Student: Which surface of the target does this binder cover?

Tutor: It covers a patch of an EthD domain-containing protein from Alphaproteobacteria, where helices, strands and loops present nonpolar side chains among charged ones. Nothing here is measured; all structures and binding effects are computed predictions.

Student: The target's sequence is: MKGATILFTEMSPDMDWEDDFNHWYDTHHILNRTRVDGFVSAQRYRDPDRPTYLAIYEIASEEVLDSVEYNKVRAQPNAQTAWMLSNVQNYSRYVGNEISDTRQDGVTDDVLDEAFVYAVFFSVPDDRAEEFNKWYDEEHSPMLLKCPEWKAVRRFEIFEGDPQPWTHLALHYLSDAEAALSSEAREAARDTDWRKKLSEEPWFQGSNHVYEIFGDRFLGQND

The starting minibinder, 87 residues long, is: MFRTNRALARFLLESARAALASGRYDPAQMQKAIDRLRELLADPDFEDSGGNRAVLRLIYAKALGGKISRKERLRRRRDAARRYDDR

Here is the predicted structure of the unmutated complex.
Amino acid sequence: MKGATILFTEMSPDMDWEDDFNHWYDTHHILNRTRVDGFVSAQRYRDPDRPTYLAIYEIASEEVLDSVEYNKVRAQPNAQTAWMLSNVQNYSRYVGNEISDTRQDGVTDDVLDEAFVYAVFFSVPDDRAEEFNKWYDEEHSPMLLKCPEWKAVRRFEIFEGDPQPWTHLALHYLSDAEAALSSEAREAARDTDWRKKLSEEPWFQGSNHVYEIFGDRFLGQND
Amino acid sequence: MFRTNRALARFLLESARAALASGRYDPAQMQKAIDRLRELLADPDFEDSGGNRAVLRLIYAKALGGKISRKERLRRRRDAARRYDDR
């Protein structure tokens, strides 16, 4: 179910053909990827605020993305795929390797099926990454996980992406989207000296979005 | 269209009040959304972020999911008319 590498990708269809987009995605686009050896699973999400759909692909390792099989899929789109890819708005694609996975006690990989994912991106300078990672893993994630609905935090170092130069991604798995407004989240965001110091850095401004699970998880052939 | 999360929350609060008045939605669920949006608007620590925008829309969307069926709306109208006619 979980890979060591993820592919995080967003597309925004026009309202006029949104149903066609979702049908194409579910019956063709996602399956062309989950059939590739090394694609472990895929889960779709919808952004309640933006007209954006997210897919997160769980991949065994980054070498899968260099494989002949994967690159053939990308190089040979059918006419419908070519049309969809040239007409969607706000296309984004980020690829990262997992650098930490922090969970509440007893939480298993079933957490990847939680109803919401809160995605937070940062562009961290190379010489600040060690402190950022230490802060996130030692202080930030543990404080968030005190909220019962904040089940897990998976963190990634992005090694390839477009359009933004993001270097780090955190995926927060939530059983309830209001966890983002919890007293624990407010405390983690406001009430520590370490966070206050980091927040003075101009690069500490990131991007964040909450996504709602959309449909069932697609499993790879090896599951 | 909405410059801040507070502007969005105020818009959704007005929408929820109108939805409650319409009788088309579960009144208990819609009242929960109204109460929650009022609470967030009163909170000086409520932050402008993309994540919080999504949460606001989910609060309202959840209350809309309690839509009363056409059959149930018609049944309630008949029951209300009967009480009125019994006077």
């Amino acid at each position: 179910m979980k890979g060591a590498t993820i592919l995080f990708t967003e597309m925004s269809p026009d309202m006029d053909w949104e149903d066609d987009f979702n049908h194409w995605y579910d019956t063709h686009h996602i399956l062309n990827r989950t059939r590739v050896d090394g694609f472990v699973s895929a889960q779709r999400y919808r952004d309640p605020d933006r007209p954006t759909y997210l897919a997160i692909y769980e991949i065994a390792s980054e070498e899968v993305l260099d494989s002949v099989e994967y690159n053939k899929v990308r190089a040979q789109p059918n006419a419908q795929t070519a049309w969809m890819l040239s007409n969607v708005q706000n296309y984004s694609r980020y690829v990262g390797n997992e650098i930490s996975d922090t969970r509440q006690d007893g939480v298993t990989d079933d957490v990847l099926d939680e109803a919401f994912v809160y995605a937070v991106f940062f562009s961290v300078p190379d010489d600040r990454a060690e402190e950022f990672n230490k802060w996130y893993d030692e202080e930030h994630s543990p404080m968030l996980l005190k909220c019962p609905e904040w089940k897990a935090v998976r963190r990634f170092e992005i090694f390839e992406g477009d359009p933004q130069p993001w270097t780090h991604l955190a995926l927060h798995y939530l059983s309830d989207a209001e966890a983002a407004l919890s007293s624990e989240a407010r405390e983690a965001a406001r009430d520590t000296d370490w966070r206050k110091k980091l927040s003075e850095e101009p690069w500490f401004q990131g991007s964040n979005h909450v996504y709602e699970i959309f449909g069932d998880r697609f499993l790879g052939q090896n599951d | 269209m909405f410059r801040t999360n507070r502007a969005l929350a105020r818009f959704l609060l007005e929408s929820a009040r109108a939805a409650l008045a319409s009788g088309r939605y579960d009144p208990a669920q819609m009242q929960k959304a109204i109460d929650r949006l009022r609470e967030l608007l009163a909170d000086p620590d409520f932050e402008d972020s993309g994540g919080n925008r999504a949460v606001l829309r989910l609060i309202y969307a959840k209350a809309l999911g309690g839509k009363i069926s056409r059959k149930e709306r018609l049944r309630r109208r008949r029951d209300a008319a009967r009480r009125y006619d019994d006077r």

We compare each design with the best so far, the reference. What's the verdict on S to T at position 49 with I to N at 59? Binder S49, in a loop, grazes target N208, and I59, in helix 3, rests against target E178.

Tutor: Unfavourable, with weaker predicted binding. No reliable bound arrangement emerges. Polar asparagine may lose isoleucine's packing against the glutamate's carbon chain, but either swap could be responsible.

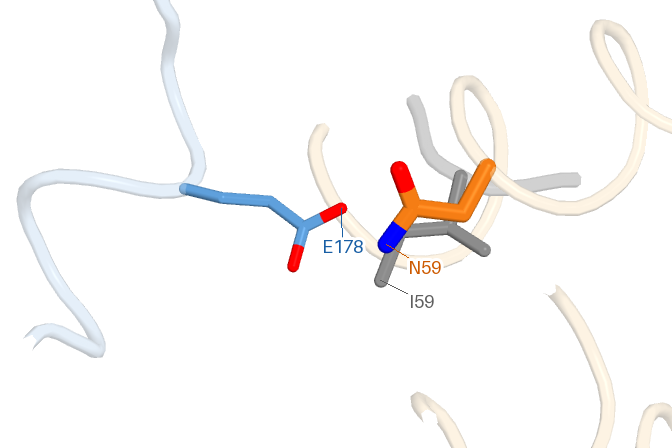
I to N at position 59 is overlaid on the reference pose near target E178, with the old side chain gray, the new orange and target residues blue. The close-ups each come from a single predicted structure, whose polar contacts are dashed; the description keeps to bonds found in a majority of the models.

Student: Does R to A at position 36 with L to F at 40 weaken binding? In binder helix 2, R36 forms a salt bridge with target E178, and L40 touches target L181.

Tutor: Yes, it's predicted to. The binder's placement is uncertain. Alanine cannot keep the bridge, and phenylalanine may crowd L181.

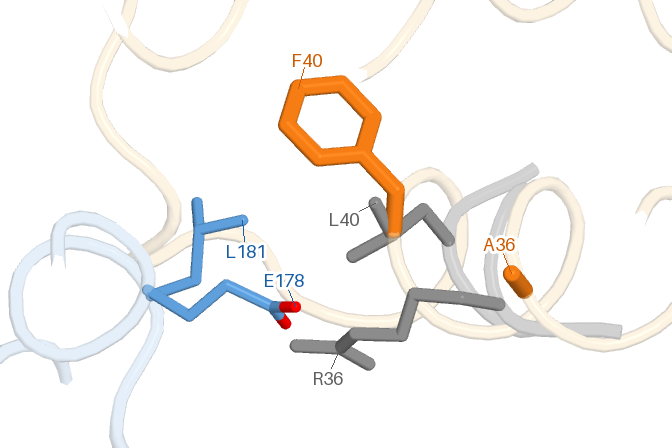
R to A at position 36 and L to F at 40 are overlaid on the reference pose near target E178 and L181.

Student: Does R to M at position 53 with I to Y at 59 make a better or worse binder? In helix 3, R53 pairs with target D49, while I59 meets target E178.

Tutor: A worse one, by prediction, with no dependable pose. Methionine gives up the charge pair, and tyrosine may be too bulky.

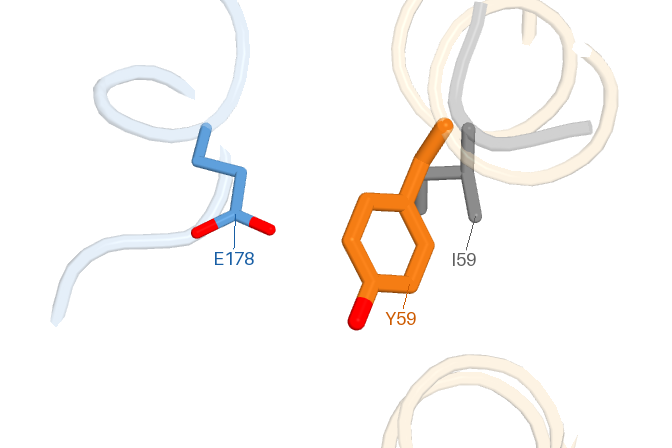
I to Y at position 59 is shown with target E178.

Student: What's the verdict on E to D at position 47 with V to Y at 55? The binder's loop residue E47 brushes target A189 and R190; V55, in helix 3, nestles against target A177, E178 and L181.

Tutor: Unfavourable: modelled binding weakens. The new contacts are unresolved, though tyrosine plausibly overfills valine's space.

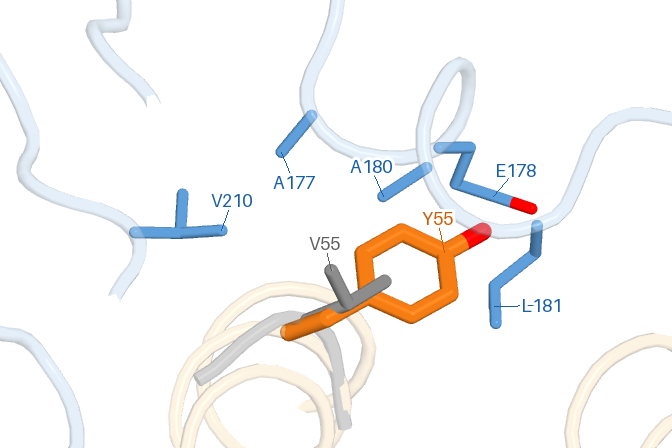
V to Y at position 55 is overlaid on the reference pose near target A177, E178 and L181.

Student: Does G to H at position 50 with V to W at 55 weaken binding? Binder G50, in helix 3, makes a backbone hydrogen bond to target N208, and V55 lies against the target helix carrying L181.

Tutor: Yes, in the prediction it does. No clear pose emerges. Both swaps add rings, so crowding is a reasonable guess.

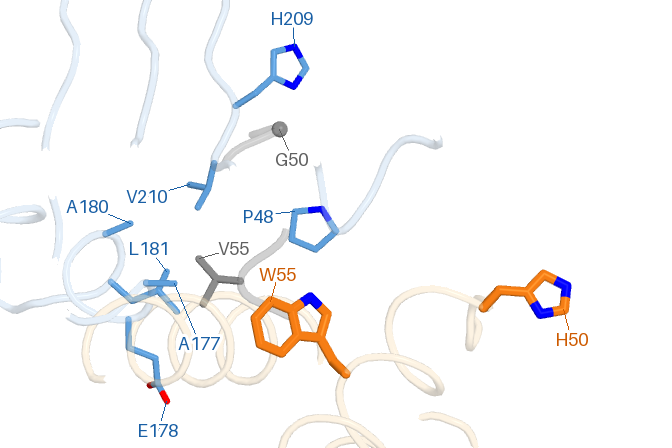
G to H at position 50 and V to W at 55 are overlaid on the reference pose near target A177, L181 and H209.

Student: Is the binder better or worse with A to M at position 54 alone? This helix 3 alanine touches target P48 and V210.

Tutor: Worse, as computed, and its placement becomes doubtful. The helix probably sits too close to the target here for a long side chain.

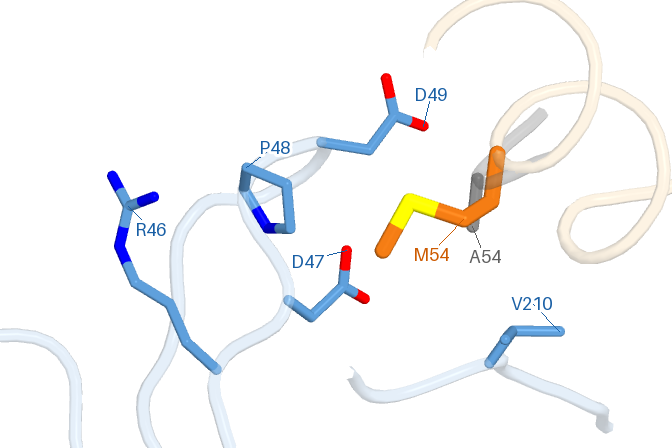
A to M at position 54 is shown with target P48, D49 and V210.

Student: What's the verdict on E to S at position 47, where glutamate skims target A189 and R190?

Tutor: Neutral. Predicted binding is about unchanged. Serine only brushes R190, suggesting this loop side chain contributes little. The reference stays.

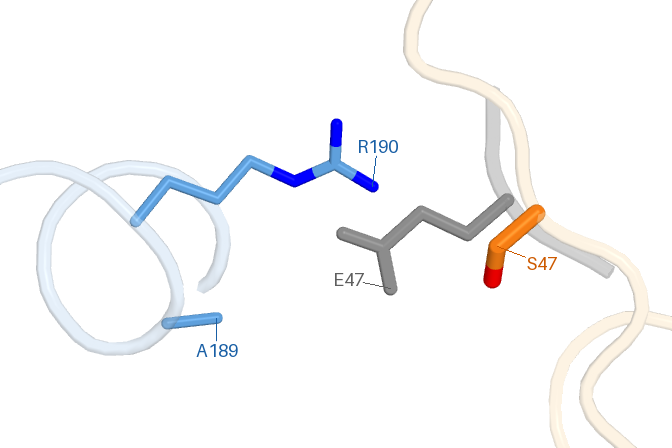
E to S at position 47 is shown with target A189 and R190.

Student: Does V to M at position 55 with L to Y at 58 weaken binding? In helix 3, V55 contacts target A177, E178 and L181, and L58 contacts target P48 and F116.

Tutor: Yes, it's expected to, and no trustworthy pose results. Methionine, tyrosine and tryptophan at 55 all accompany losses, suggesting limited room, although none comes alone.

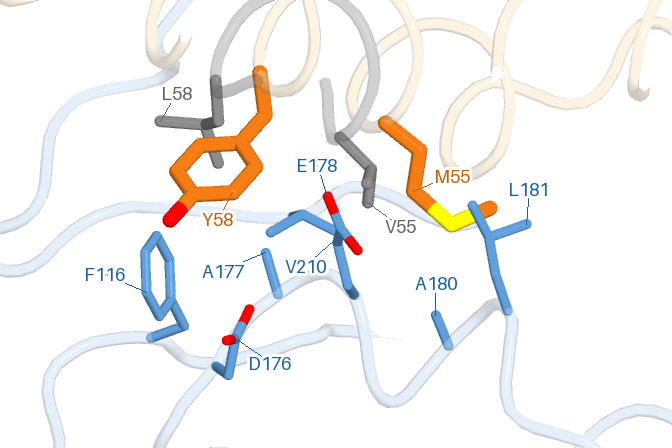
V to M at position 55 and L to Y at 58 are shown with target F116, A177 and L181.

Student: Does A to Y at position 54 with R to F at 57 give a better or worse binder? A54 meets target P48 and V210; R57, a helical turn along, bridges to target D49.

Tutor: A worse predicted binder, without a settled pose. That fits crowding at 54, though the swap at 57 may contribute.

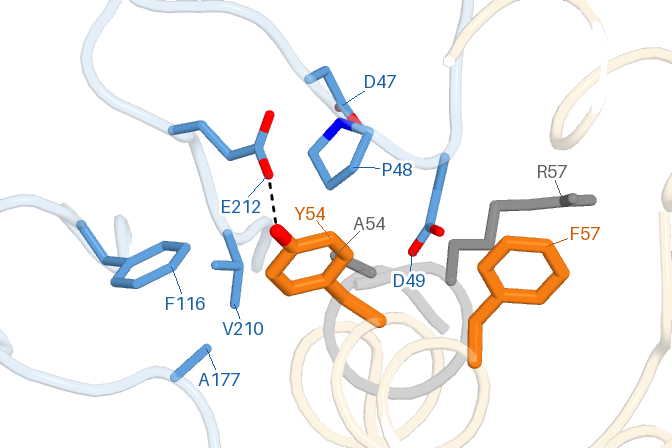
A to Y at position 54 and R to F at 57 are shown with target P48, D49 and V210.

Student: What's the verdict on G to P at position 50 with R to L at 77? G50's backbone bonds to target N208, while R77, in helix 4, has no lasting target contact.

Tutor: Very favourable: predicted binding improves greatly, and this becomes the reference. P50 rests on target H209, while L77 stays off the target. Binder A54 loses target V210, but binder R70 gains a salt bridge with target E18 and lies against target R46, despite their like charges. Proline may stiffen the start of helix 3 while adding packing, though neither swap is isolated.

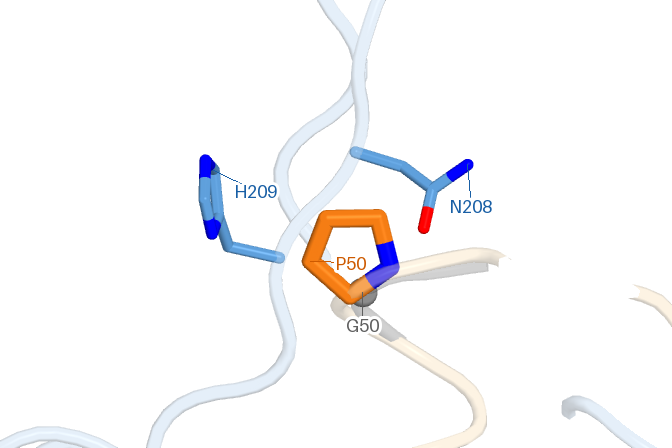
G to P at position 50 is shown with target N208 and H209.

Student: Does F to K at position 46 weaken binding? This loop phenylalanine leans on target L181.

Tutor: Yes, modelled binding drops. Lysine loses that contact and sits near target R186, probably trading nonpolar packing for charge repulsion.

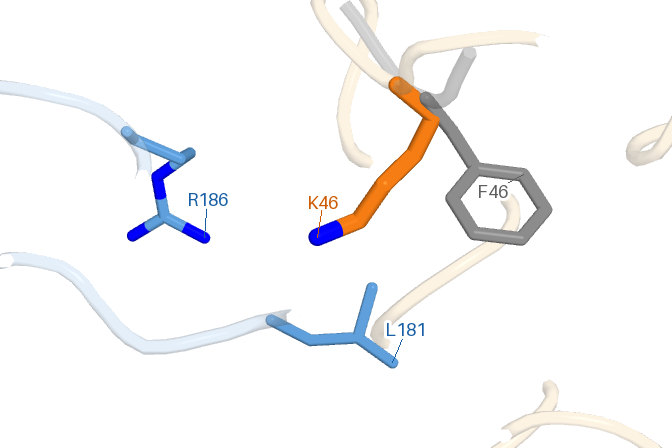
F to K at position 46 is shown with target L181 and R186.

Student: Is the binder better or worse with P to I at position 50 and R to Q at 70? P50 touches target H209. R70, in helix 4, meets target E18 and R46 and hydrogen-bonds to target Y53 and the backbone of target D47 and R50.

Tutor: Far worse, by prediction, with no credible pose. Losing proline's rigidity, arginine's polar network or both could explain it.

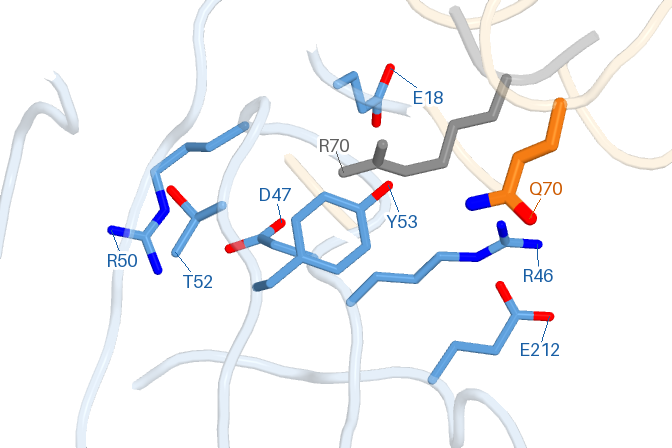
R to Q at position 70 is overlaid on the reference pose near target E18, R46 and Y53.

Student: What's the verdict on L to G at position 74 with R to K at 75? In helix 4, L74 covers target D49, R50 and P51, and R75 grazes target M15.

Tutor: Unfavourable, with weaker computed binding. Neither new residue keeps steady contact. Binder R70 and K71 lose hydrogen bonds to the target, although binder R36 and R57 gain some. Glycine removes packing and may loosen the helix.

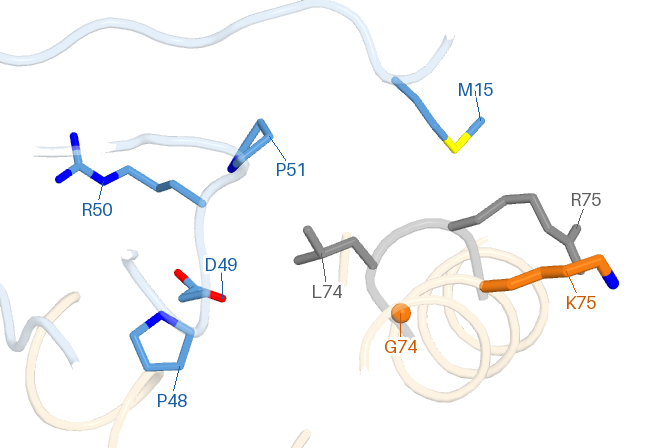
L to G at position 74 and R to K at 75 are shown with target M15, D49, R50 and P51.

Student: Does R to W at position 70 with L to N at 74 weaken binding? R70 holds its network around target E18, and L74 covers the target loop around R50.

Tutor: No, predicted binding looks about the same, so the reference stays. W70 lies against target R46 and P48, and N74 skims P48. Binder K71 leaves target M15 and pairs with target D19, while binder R78 reaches M15. These contacts, and relief of repulsion with R46, may offset the losses.

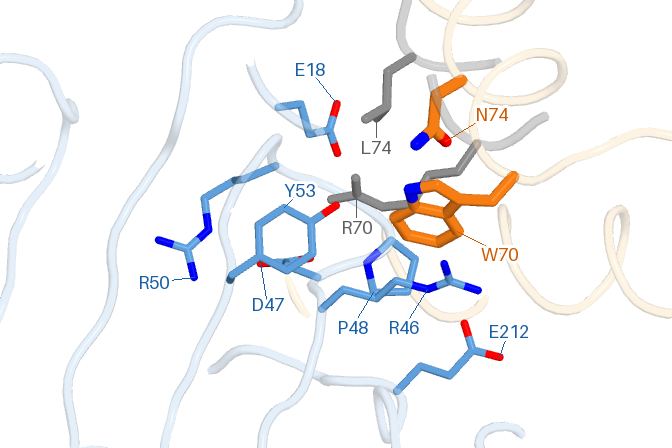
R to W at position 70 and L to N at 74 are shown with target E18, R46 and P48.

Student: Does L to V at position 40, where leucine presses on target L181, make a better or worse binder?

Tutor: A better one, as modelled, and it becomes the reference. Valine hardly reaches L181, but binder R36 now settles against it, and binder D43 pairs with target R190. Binder D45 and V55 lose some packing. A smaller side chain may let its neighbours seat better.

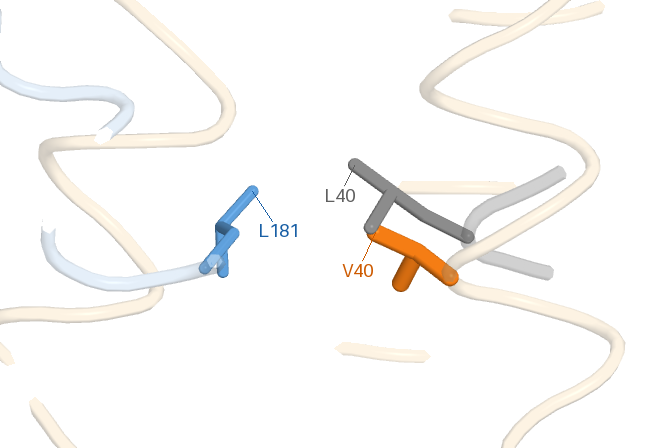
L to V at position 40 is shown with target L181.

Student: What's the verdict on D to K at position 43 with K to S at 71? The binder's loop residue D43 bridges to target R190; K71, in helix 4, touches target M15 and bonds to its backbone.

Tutor: Very unfavourable, with much weaker predicted binding. K43 has no stable contact, while S71 touches M15 and hydrogen-bonds to target E18. Binder F46 loses target L181, and binder G51 loses its backbone pairing with target N208. Reversing the charge near R190 may unsettle the loop, but the swaps aren't separated.

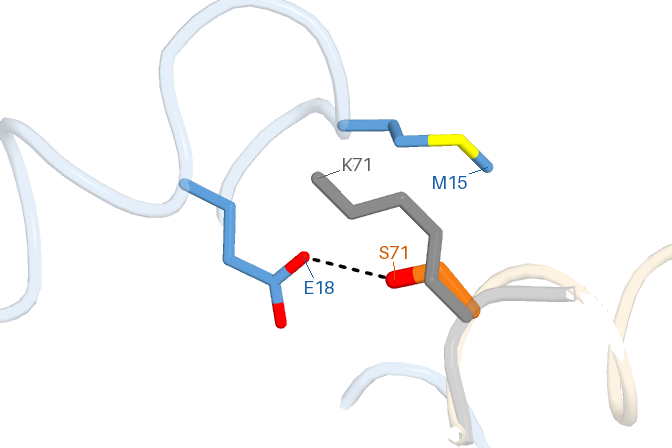
K to S at position 71 is shown with target M15 and E18.

Student: Does R to V at position 57 with R to E at 78 weaken binding? R57 forms a salt bridge with target D49; R78, in helix 4, has no persistent target contact.

Tutor: No, it's predicted to strengthen it, making this the reference. V57 fits against target P48 and D49, E78 stays clear of the target, and binder R73 gains a hydrogen bond to P48's backbone. Compact packing may outweigh the lost bridge, or E78 may ease repulsion within the arginine-rich helix.

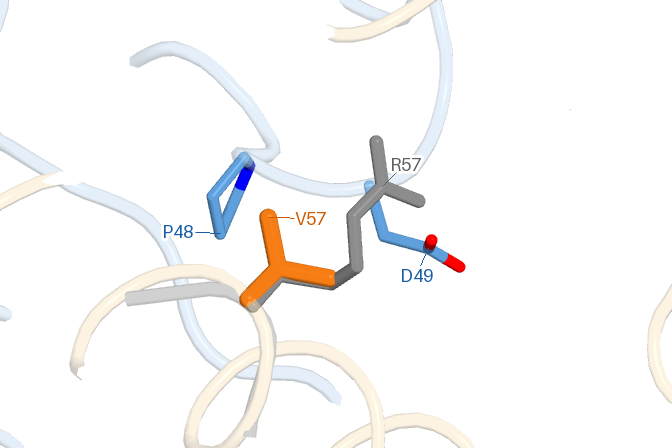
R to V at position 57 is shown with target P48 and D49.

Student: Which design is best overall?

Tutor: That one, predicted to bind far better than the start. It carries L to V at position 40, G to P at 50, R to V at 57, R to L at 77 and R to E at 78: MFRTNRALARFLLESARAALASGRYDPAQMQKAIDRLREVLADPDFEDSPGNRAVLVLIYAKALGGKISRKERLRRLEDAARRYDDR

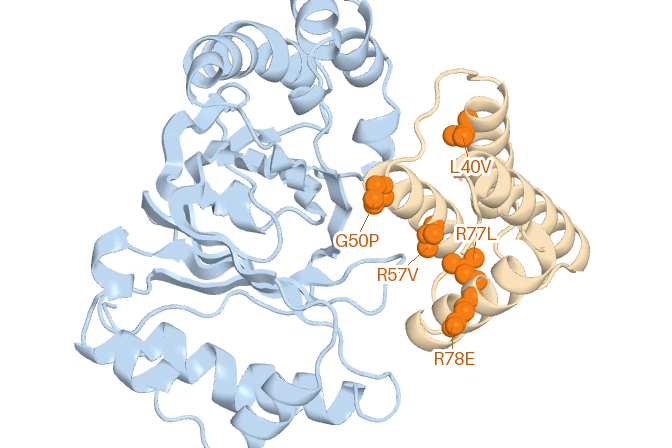
The whole final complex shows the target in pale blue, the binder in pale orange and side chains differing from the start as orange spheres.

Student: So what does this target want from a binder?

Tutor: The predictions favour a compact, nonpolar face on binder helix 3: P50 against target H209, A54 and V57 against target P48, V55 against target L181, L58 against target F116, and I59 against target E178. Alongside it, binder G51 pairs with the backbone of target N208.

Around target L181, they favour the binder's aromatic F46 and a modest valine at 40. Complementary charges surround this core, with binder R36 at target E178, binder R53 at target D49, and binder D43 and D45 at target R190. Binder helix 4 adds R70 and L74 near target R46 and its adjoining loop, although tryptophan and asparagine together do comparably there.

They disfavour bulk at binder position 54 and lysine at 46. On the less certain evidence of paired swaps, they also disfavour larger residues at 55, positive charge at 43 and glycine at 74.